# A nanobody against a CBS domain-containing protein

An aspartate sits in a loop at one end of this binding site, on a CBS domain-containing protein from Pseudomonadota. From there the site runs along a short strand and across to a neighbouring helix. All structures and binding effects described here came from computation, and none was measured.

Target sequence: MLRSMLVKDYMIGDQLAFTPATNLLKAVHKLLEHRLSGAPVVDENARLIGFLSEKDCLKAALDASYFRSEEGLVRDFMSTDVVAVSTDATLIDAIQIFVSSSFSRLPVVEGARLVGQISRHDILKGLERLR

Starting nanobody: QVQLVETGGGLVQAGGSLRLSCAASGNFIELFTMGWYRQAPGKQRELVAAISLIGRPNYADSVQGRFTISRDNAKNAVYLQMNSLTPEDTAVYFCNAELPGSLLWSGERDYWGQGTQVTVSS

In silico complex, binder last:
Amino acid sequence: MLRSMLVKDYMIGDQLAFTPATNLLKAVHKLLEHRLSGAPVVDENARLIGFLSEKDCLKAALDASYFRSEEGLVRDFMSTDVVAVSTDATLIDAIQIFVSSSFSRLPVVEGARLVGQISRHDILKGLERLR
Amino acid sequence: QVQLVETGGGLVQAGGSLRLSCAASGNFIELFTMGWYRQAPGKQRELVAAISLIGRPNYADSVQGRFTISRDNAKNAVYLQMNSLTPEDTAVYFCNAELPGSLLWSGERDYWGQGTQVTVSS
Repeated sequence: MLRSMLVKDYMIGDQLAFTPATNLLKAVHKLLEHRLSGAPVVDENARLIGFLSEKDCLKAALDASYFRSEEGLVRDFMSTDVVAVSTDATLIDAIQIFVSSSFSRLPVVEGARLVGQISRHDILKGLERLR
Repeated sequence: QVQLVETGGGLVQAGGSLRLSCAASGNFIELFTMGWYRQAPGKQRELVAAISLIGRPNYADSVQGRFTISRDNAKNAVYLQMNSLTPEDTAVYFCNAELPGSLLWSGERDYWGQGTQVTVSS
């Protein structure tokens, strides 16, 4: 039963994402507003190219030139070292990743296109409904 | 970017033991399937042992029962305990990290160490 379940069937398709040109302070505001520890960064074709975390934003706060100028952009501080899971991945694949790592959520991609996210919460909620 | 460094190789007499270590550095090491491969002169590189991200090992038939693979994600390290060695185990041993097909990552899907020589004398 779990072996036939796919990430795309449990993912959430609507999520906060930034562009590289997004103003960093506006991005910080959005993270706080949505109570998120980070969000993916996409290009003009919705391709996943980075991730901006609260940690990245805190590192930027130590850089007085960007903080004082208010000119910092997401691309100046985002991580380009991004992990995502495929829409065609099994739910078991996602569970194994979450139990083996500190990730609470992962971007979901179709090819390179960001199409959603999947979290430990989404999986548990879906499994509870199968009872 | 992932880098892998093997240690623990050397010369040992038949029937002896060695423990190989692989130190991994880089991001997301815990997500990789880690493994040991070996290559004897004039032969193709062959799998010796692999261990999945959840810690499930698998072994080549020729080493089953004699070798034990383990991983320590807190140290980003992988180990191969090699017991009851025979001259047929003589080879260069390589550490490998392979990204599961379910994942997309900006780095490479496969990484290899430089290798460490294991020589078993009769």

Residues are numbered sequentially along each chain, without an antibody numbering scheme. In the starting model, the binder's CDR1 met that aspartate, Asp81, along with target Val83 and Phe103. CDR2 lay against the helix at target Gln96, Ile97 and Ser100, while CDR3 made backbone hydrogen bonds to the strand at target Ala84 and Ser86. Each candidate was made from the running best and compared with it.

## p.Phe28Trp

The first candidate, p.Phe28Trp in CDR1, came out far behind in the prediction. The binder's Phe28 had rested against target Asp81, Val83 and Phe103. Tryptophan kept the two hydrophobic partners and hydrogen-bonded to Asp81, so the contacts offered no obvious reason for the loss. The larger ring may simply have fitted less well.

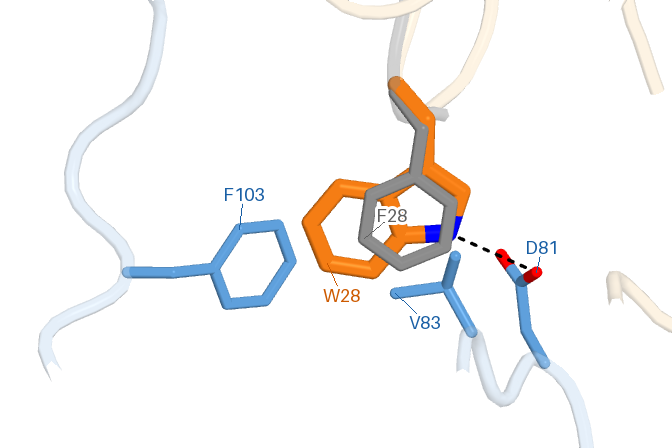
The p.Phe28Trp swap beside target Asp81, Val83 and Phe103, with the old side chain gray, the new one orange and target residues blue. In every panel, a dashed line is a polar contact in that particular model; the description keeps to bonds found in a majority of the models.

## p.Glu30Arg and p.Leu104Ile

Combining p.Glu30Arg with p.Leu104Ile was predicted to weaken binding. Binder Glu30 had only grazed target Ser100 and Ser101, and arginine grazed just Ser100. In CDR3, isoleucine preserved leucine's backbone bond to target Ala84 and its contact with Val109. So little changed that neither the charge reversal nor the altered branching could be blamed.

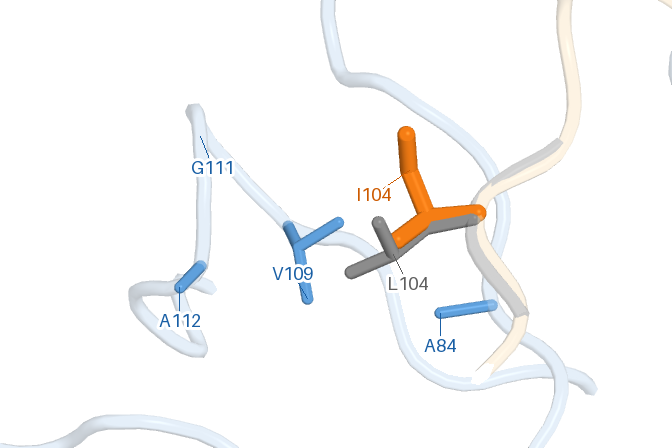
The p.Leu104Ile swap with target Ala84, Val109, Gly111 and Ala112.

## p.Ile54Val, p.Ser102Ala and p.Ser106Thr

With p.Ile54Val, p.Ser102Ala and p.Ser106Thr together, predicted binding was stronger, and this candidate became the running best. Binder Val54 still touched target Gln96. Binder Ala102 kept the backbone bond to target Ser86 and the contact with Asp93, but let go of Ala89.

The new bonds were at binder position 106, where serine had hydrogen-bonded to the backbone of target Thr80. Threonine did the same and also bonded to the backbone of target Val82, through both side chain and main chain. Its branched side chain favors an extended backbone, which could have helped, although the swaps were not tested separately.

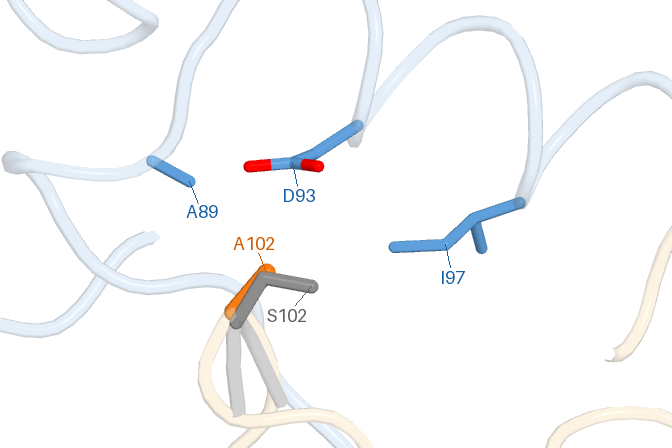
The p.Ser102Ala swap with target Ala89, Asp93 and Ile97.

## p.Leu104Phe

The single swap p.Leu104Phe outperformed the running best in silico and was carried forward. Leucine's packing had been limited to target Val109, whereas phenylalanine also reached Leu48, Ala84 and Ala112, with the backbone bond to Ala84 intact. The broad ring probably covered this nonpolar patch more fully. That apparently outweighed looser contact elsewhere, between binder Asn27 and target Asp81 and between binder Leu103 and target Val85.

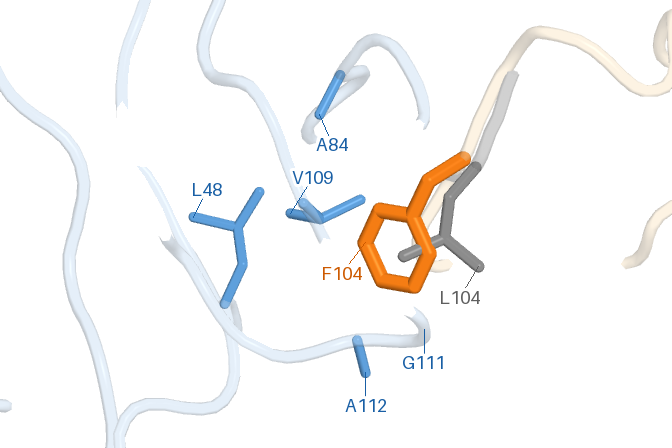
The p.Leu104Phe swap among target Leu48, Ala84, Val109, Gly111 and Ala112.

## p.Asn27Arg and p.Phe104Leu

A candidate carrying p.Asn27Arg and p.Phe104Leu was predicted to bind far worse. Returning to leucine gave up the packing against target Leu48, Ala84 and Ala112. In CDR1, arginine lay against target Asp81 but lost asparagine's hydrogen bond and formed no salt bridge. The reversal at binder position 104 probably explained part of the drop, and its size suggested that arginine added a cost.

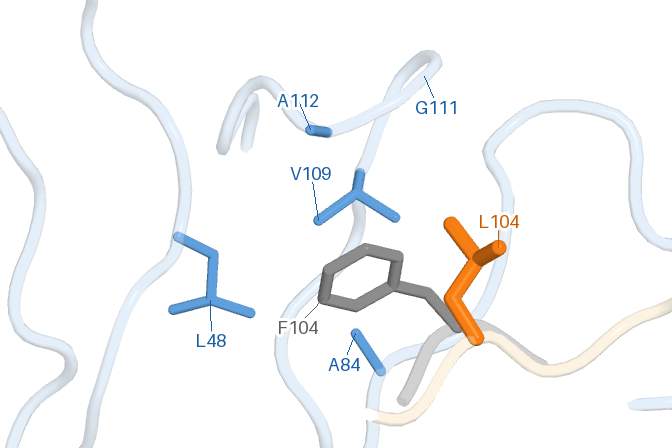
The p.Phe104Leu swap among target Leu48, Ala84, Val109, Gly111 and Ala112.

## p.Val54Ile, p.Gly101Asp and p.Ala102Phe

The combination of p.Val54Ile, p.Gly101Asp and p.Ala102Phe underperformed in silico. Binder position 54 touched target Gln96 either way. Binder Phe102 kept alanine's contacts and added target Ala89 and Ile97, while aspartate at binder position 101 found no lasting partner where glycine had brushed target Ser86. Losing glycine's flexibility or crowding the helix with a ring might each have hurt, but the contacts did not settle it.

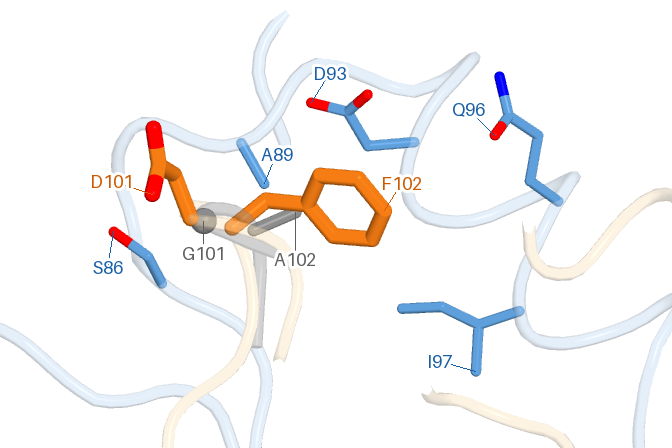
The p.Ala102Phe and p.Gly101Asp swaps near target Ser86, Ala89, Asp93, Gln96 and Ile97.

## p.Trp105Arg and p.Gly107Lys

Introducing p.Trp105Arg and p.Gly107Lys gave a candidate that came out ahead in the prediction and took over as the running best. Binder Trp105 had by now merely leaned on target Asp81. Arginine formed a salt bridge with it and also lay against target Val83. Binder Lys107 reached Asp81 too, where glycine had made no consistent contact, though binder Thr106 lost some packing against target Val82. Positive charge beside the carboxylate was a plausible source of the gain, but the credit belonged to the pair.

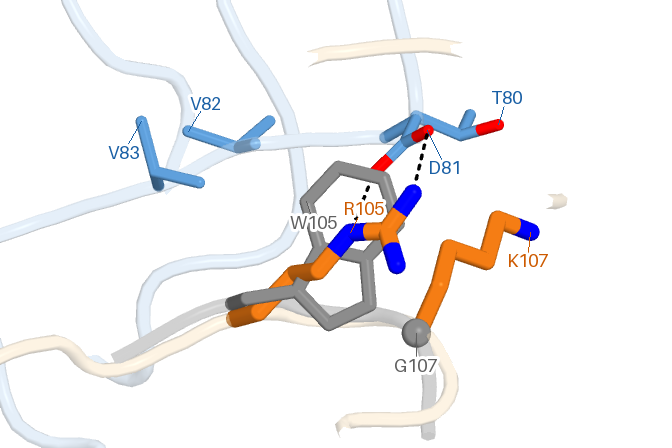
The p.Trp105Arg and p.Gly107Lys swaps with target Thr80, Asp81, Val82 and Val83.

## p.Leu31His

Predicted binding was much weaker with p.Leu31His. The binder's Leu31 had only skimmed target Val83, Ile97, Ser101 and Phe103, and histidine pressed more closely on Val83 and Phe103. CDR3 gained some packing, but binder Asn27 lost its hydrogen bond to target Asp81, and binder Phe28 came away from Asp81 and Val83. The ring seemed to have made its contacts at the expense of its CDR1 neighbours.

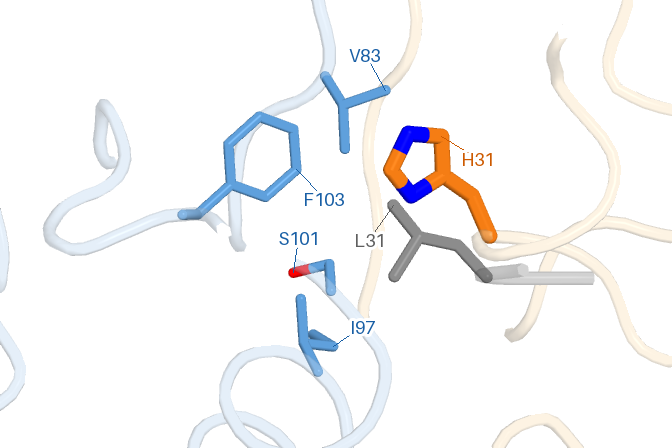
The p.Leu31His swap with target Val83, Ile97, Ser101 and Phe103.

## p.Asn27Ser

The swap p.Asn27Ser left predicted binding about the same, and asparagine was retained. The shorter serine hardly reached target Asp81 and lost the hydrogen bond to it. That bond therefore appeared to contribute little on this background.

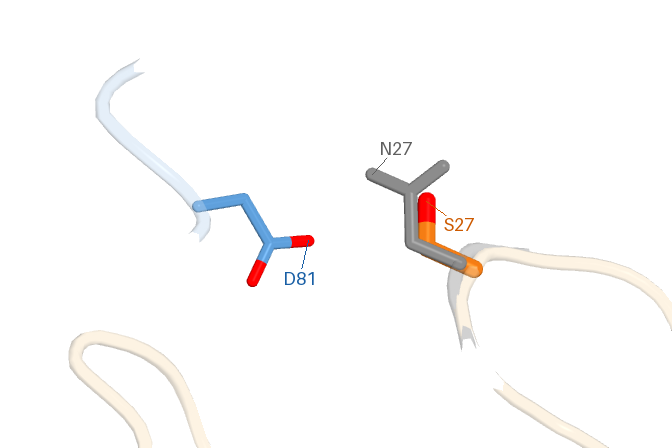
The p.Asn27Ser swap beside target Asp81.

## p.Leu53Arg

In CDR2, p.Leu53Arg was predicted to weaken binding. Leucine had nestled against target Gln96, Ile97 and Ser100, with its backbone hydrogen-bonded to Ser100. Arginine bonded to the backbone of target Asp93, without a salt bridge, and gave up both the Gln96 contact and the Ser100 bond. Although binder Leu31 moved closer to target Phe103, a compact nonpolar side chain seemed to suit this helix face better.

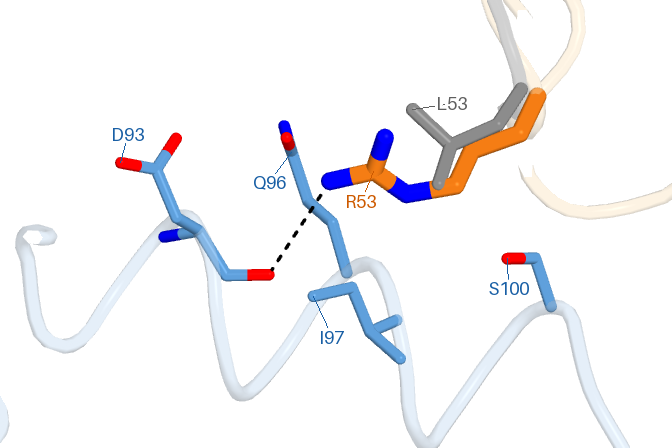
The p.Leu53Arg swap along target Asp93, Gln96, Ile97 and Ser100.

## p.Phe28Tyr and p.Thr106His

Together, p.Phe28Tyr and p.Thr106His underperformed by a wide margin in silico. Tyrosine kept phenylalanine's contacts and added a hydrogen bond to the backbone of target Asp81. Histidine bonded to the backbone of target Leu48, but abandoned threonine's contact with Ile49 and its bonds to Thr80 and Val82. Losing that anchorage was a likely cause, though the larger ring at binder position 28 could also have contributed.

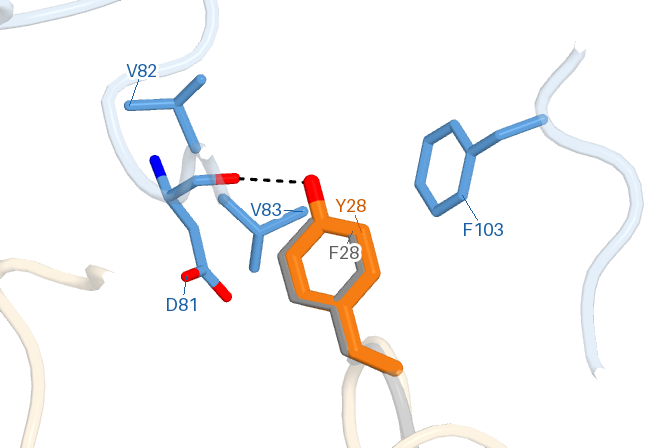
The p.Phe28Tyr swap with target Asp81, Val82, Val83 and Phe103.

## p.Leu53Tyr and p.Phe104Arg

The pairing of p.Leu53Tyr with p.Phe104Arg fell far behind in the prediction. Tyrosine touched the same helix residues as leucine but lost the backbone bond to target Ser100. Arginine held on to target Val109 and the Ala84 backbone bond and reached Ser86, while surrendering the packing against Leu48, Ala84 and Ala112. A charged group was probably a poor substitute on that nonpolar patch, though either swap may have done harm.

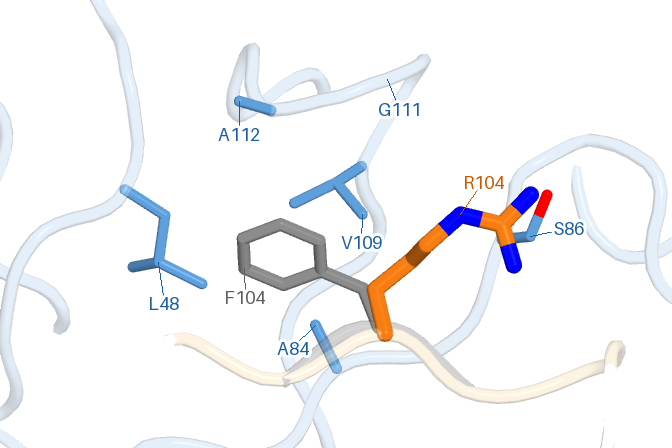
The p.Phe104Arg swap among target Leu48, Ala84, Ser86, Val109, Gly111 and Ala112.

## p.Leu31Ile and p.Leu53Arg

When p.Leu31Ile accompanied p.Leu53Arg, the candidate was predicted to bind much worse. Isoleucine sat more firmly than leucine on target Val83 and Phe103. Arginine again bonded to the backbone of target Asp93, and of leucine's helix partners it kept only Ile97. Since arginine alone had cost less, isoleucine probably deepened the loss despite its closer packing.

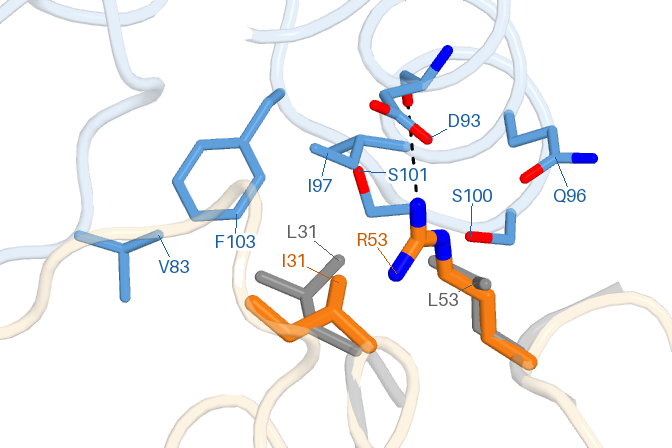
The p.Leu53Arg and p.Leu31Ile swaps with target Val83, Asp93, Gln96, Ile97, Ser100, Ser101 and Phe103.

## p.Leu31Phe

On its own, p.Leu31Phe was predicted to weaken binding sharply. The ring turned leucine's light touch into firm contact with target Val83, Ile97 and Phe103, and binder Glu30 gained hydrogen bonds to target Ser102. However, binder Phe28 lost target Phe103, binder Asn27 lost its bond to Asp81, and binder Leu53 lost its bond to Ser100. As with histidine, filling this space appeared to disturb the surrounding interface.

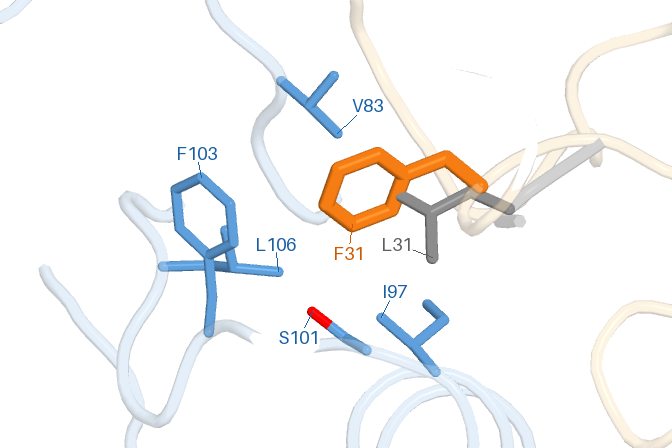
The p.Leu31Phe swap with target Val83, Ile97, Ser101, Phe103 and Leu106.

## p.Phe28Ile, p.Ala102Val and p.Thr106Gln

Predicted binding was far weaker for the combination of p.Phe28Ile, p.Ala102Val and p.Thr106Gln. Isoleucine kept target Val83 and Phe103 but no longer reached Asp81, and valine added a contact with target Ala89. Glutamine retained target Ile49 but none of threonine's bonds to Thr80 and Val82, while binder Arg105 slipped off target Val83. The losses clustered around the Asp81 loop, but could not be assigned to one swap.

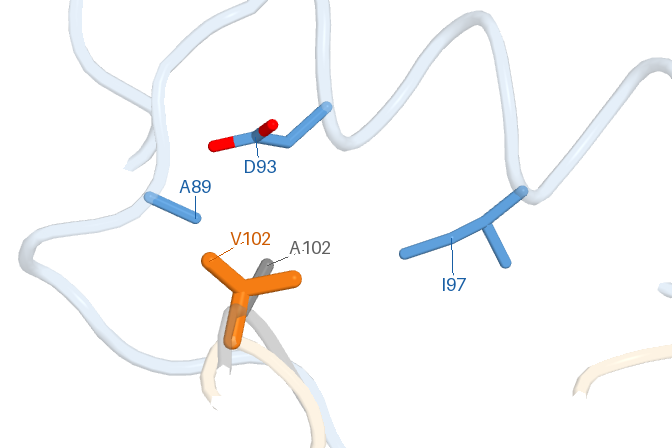
The p.Ala102Val swap with target Ala89, Asp93 and Ile97.

## p.Arg105Met

With p.Arg105Met, the candidate came out behind in the prediction. Methionine, long but uncharged, kept the contact with target Val83 and lost the salt bridge to Asp81. Extra packing by binder Leu103 and Thr106 did not compensate. This isolated swap supported the inference that arginine's charge mattered here.

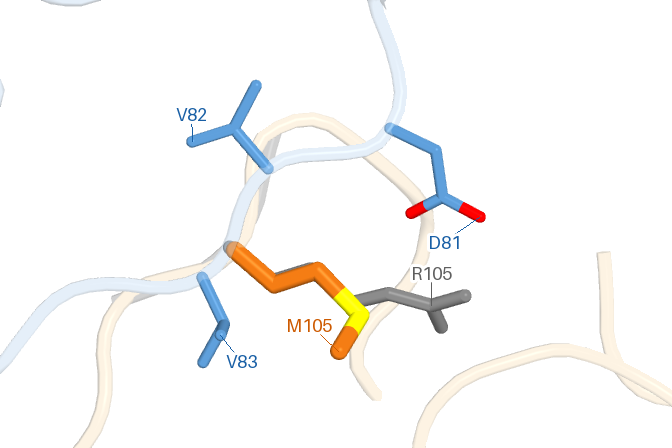
The p.Arg105Met swap with target Asp81, Val82 and Val83.

## The resulting design

The overall best carried p.Ile54Val, p.Ser102Ala, p.Leu104Phe, p.Trp105Arg, p.Ser106Thr and p.Gly107Lys. It was predicted to bind far better than the starting nanobody, and its interface was modelled with confidence.

Final nanobody: QVQLVETGGGLVQAGGSLRLSCAASGNFIELFTMGWYRQAPGKQRELVAAISLVGRPNYADSVQGRFTISRDNAKNAVYLQMNSLTPEDTAVYFCNAELPGALFRTKERDYWGQGTQVTVSS

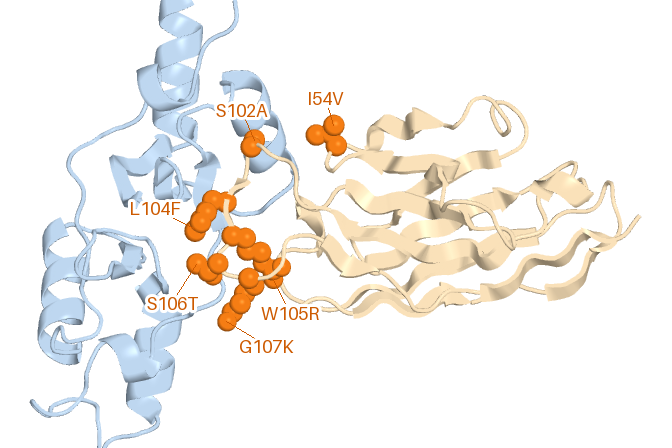
The whole final complex, with the target pale blue, the binder pale orange and the side chains that differ from the start as orange spheres.

## What this target wants from a binder

The predictions favored a CDR3 bonded to the target backbone at Val82, Ala84 and Ser86, with side chains matched to each patch along the way. The clearest preferences were phenylalanine at binder position 104, over target Leu48, Val109 and Ala112, and arginine at 105, paired with target Asp81. Thr106, Lys107, Ala102 and Val54 also belonged to the favored binder, though none was tested alone.

The predictions also favored keeping binder Phe28 against target Val83 and Phe103, Leu53 against the helix, and the lightly touching Leu31. Binder position 27 tolerated either asparagine or serine. They argued against rings at binder position 31, tryptophan at 28, arginine at 53 and, less directly, longer side chains at 106 that forfeit the backbone bonds. Added contacts were an unreliable guide, since several candidates that gained them were still predicted to bind worse.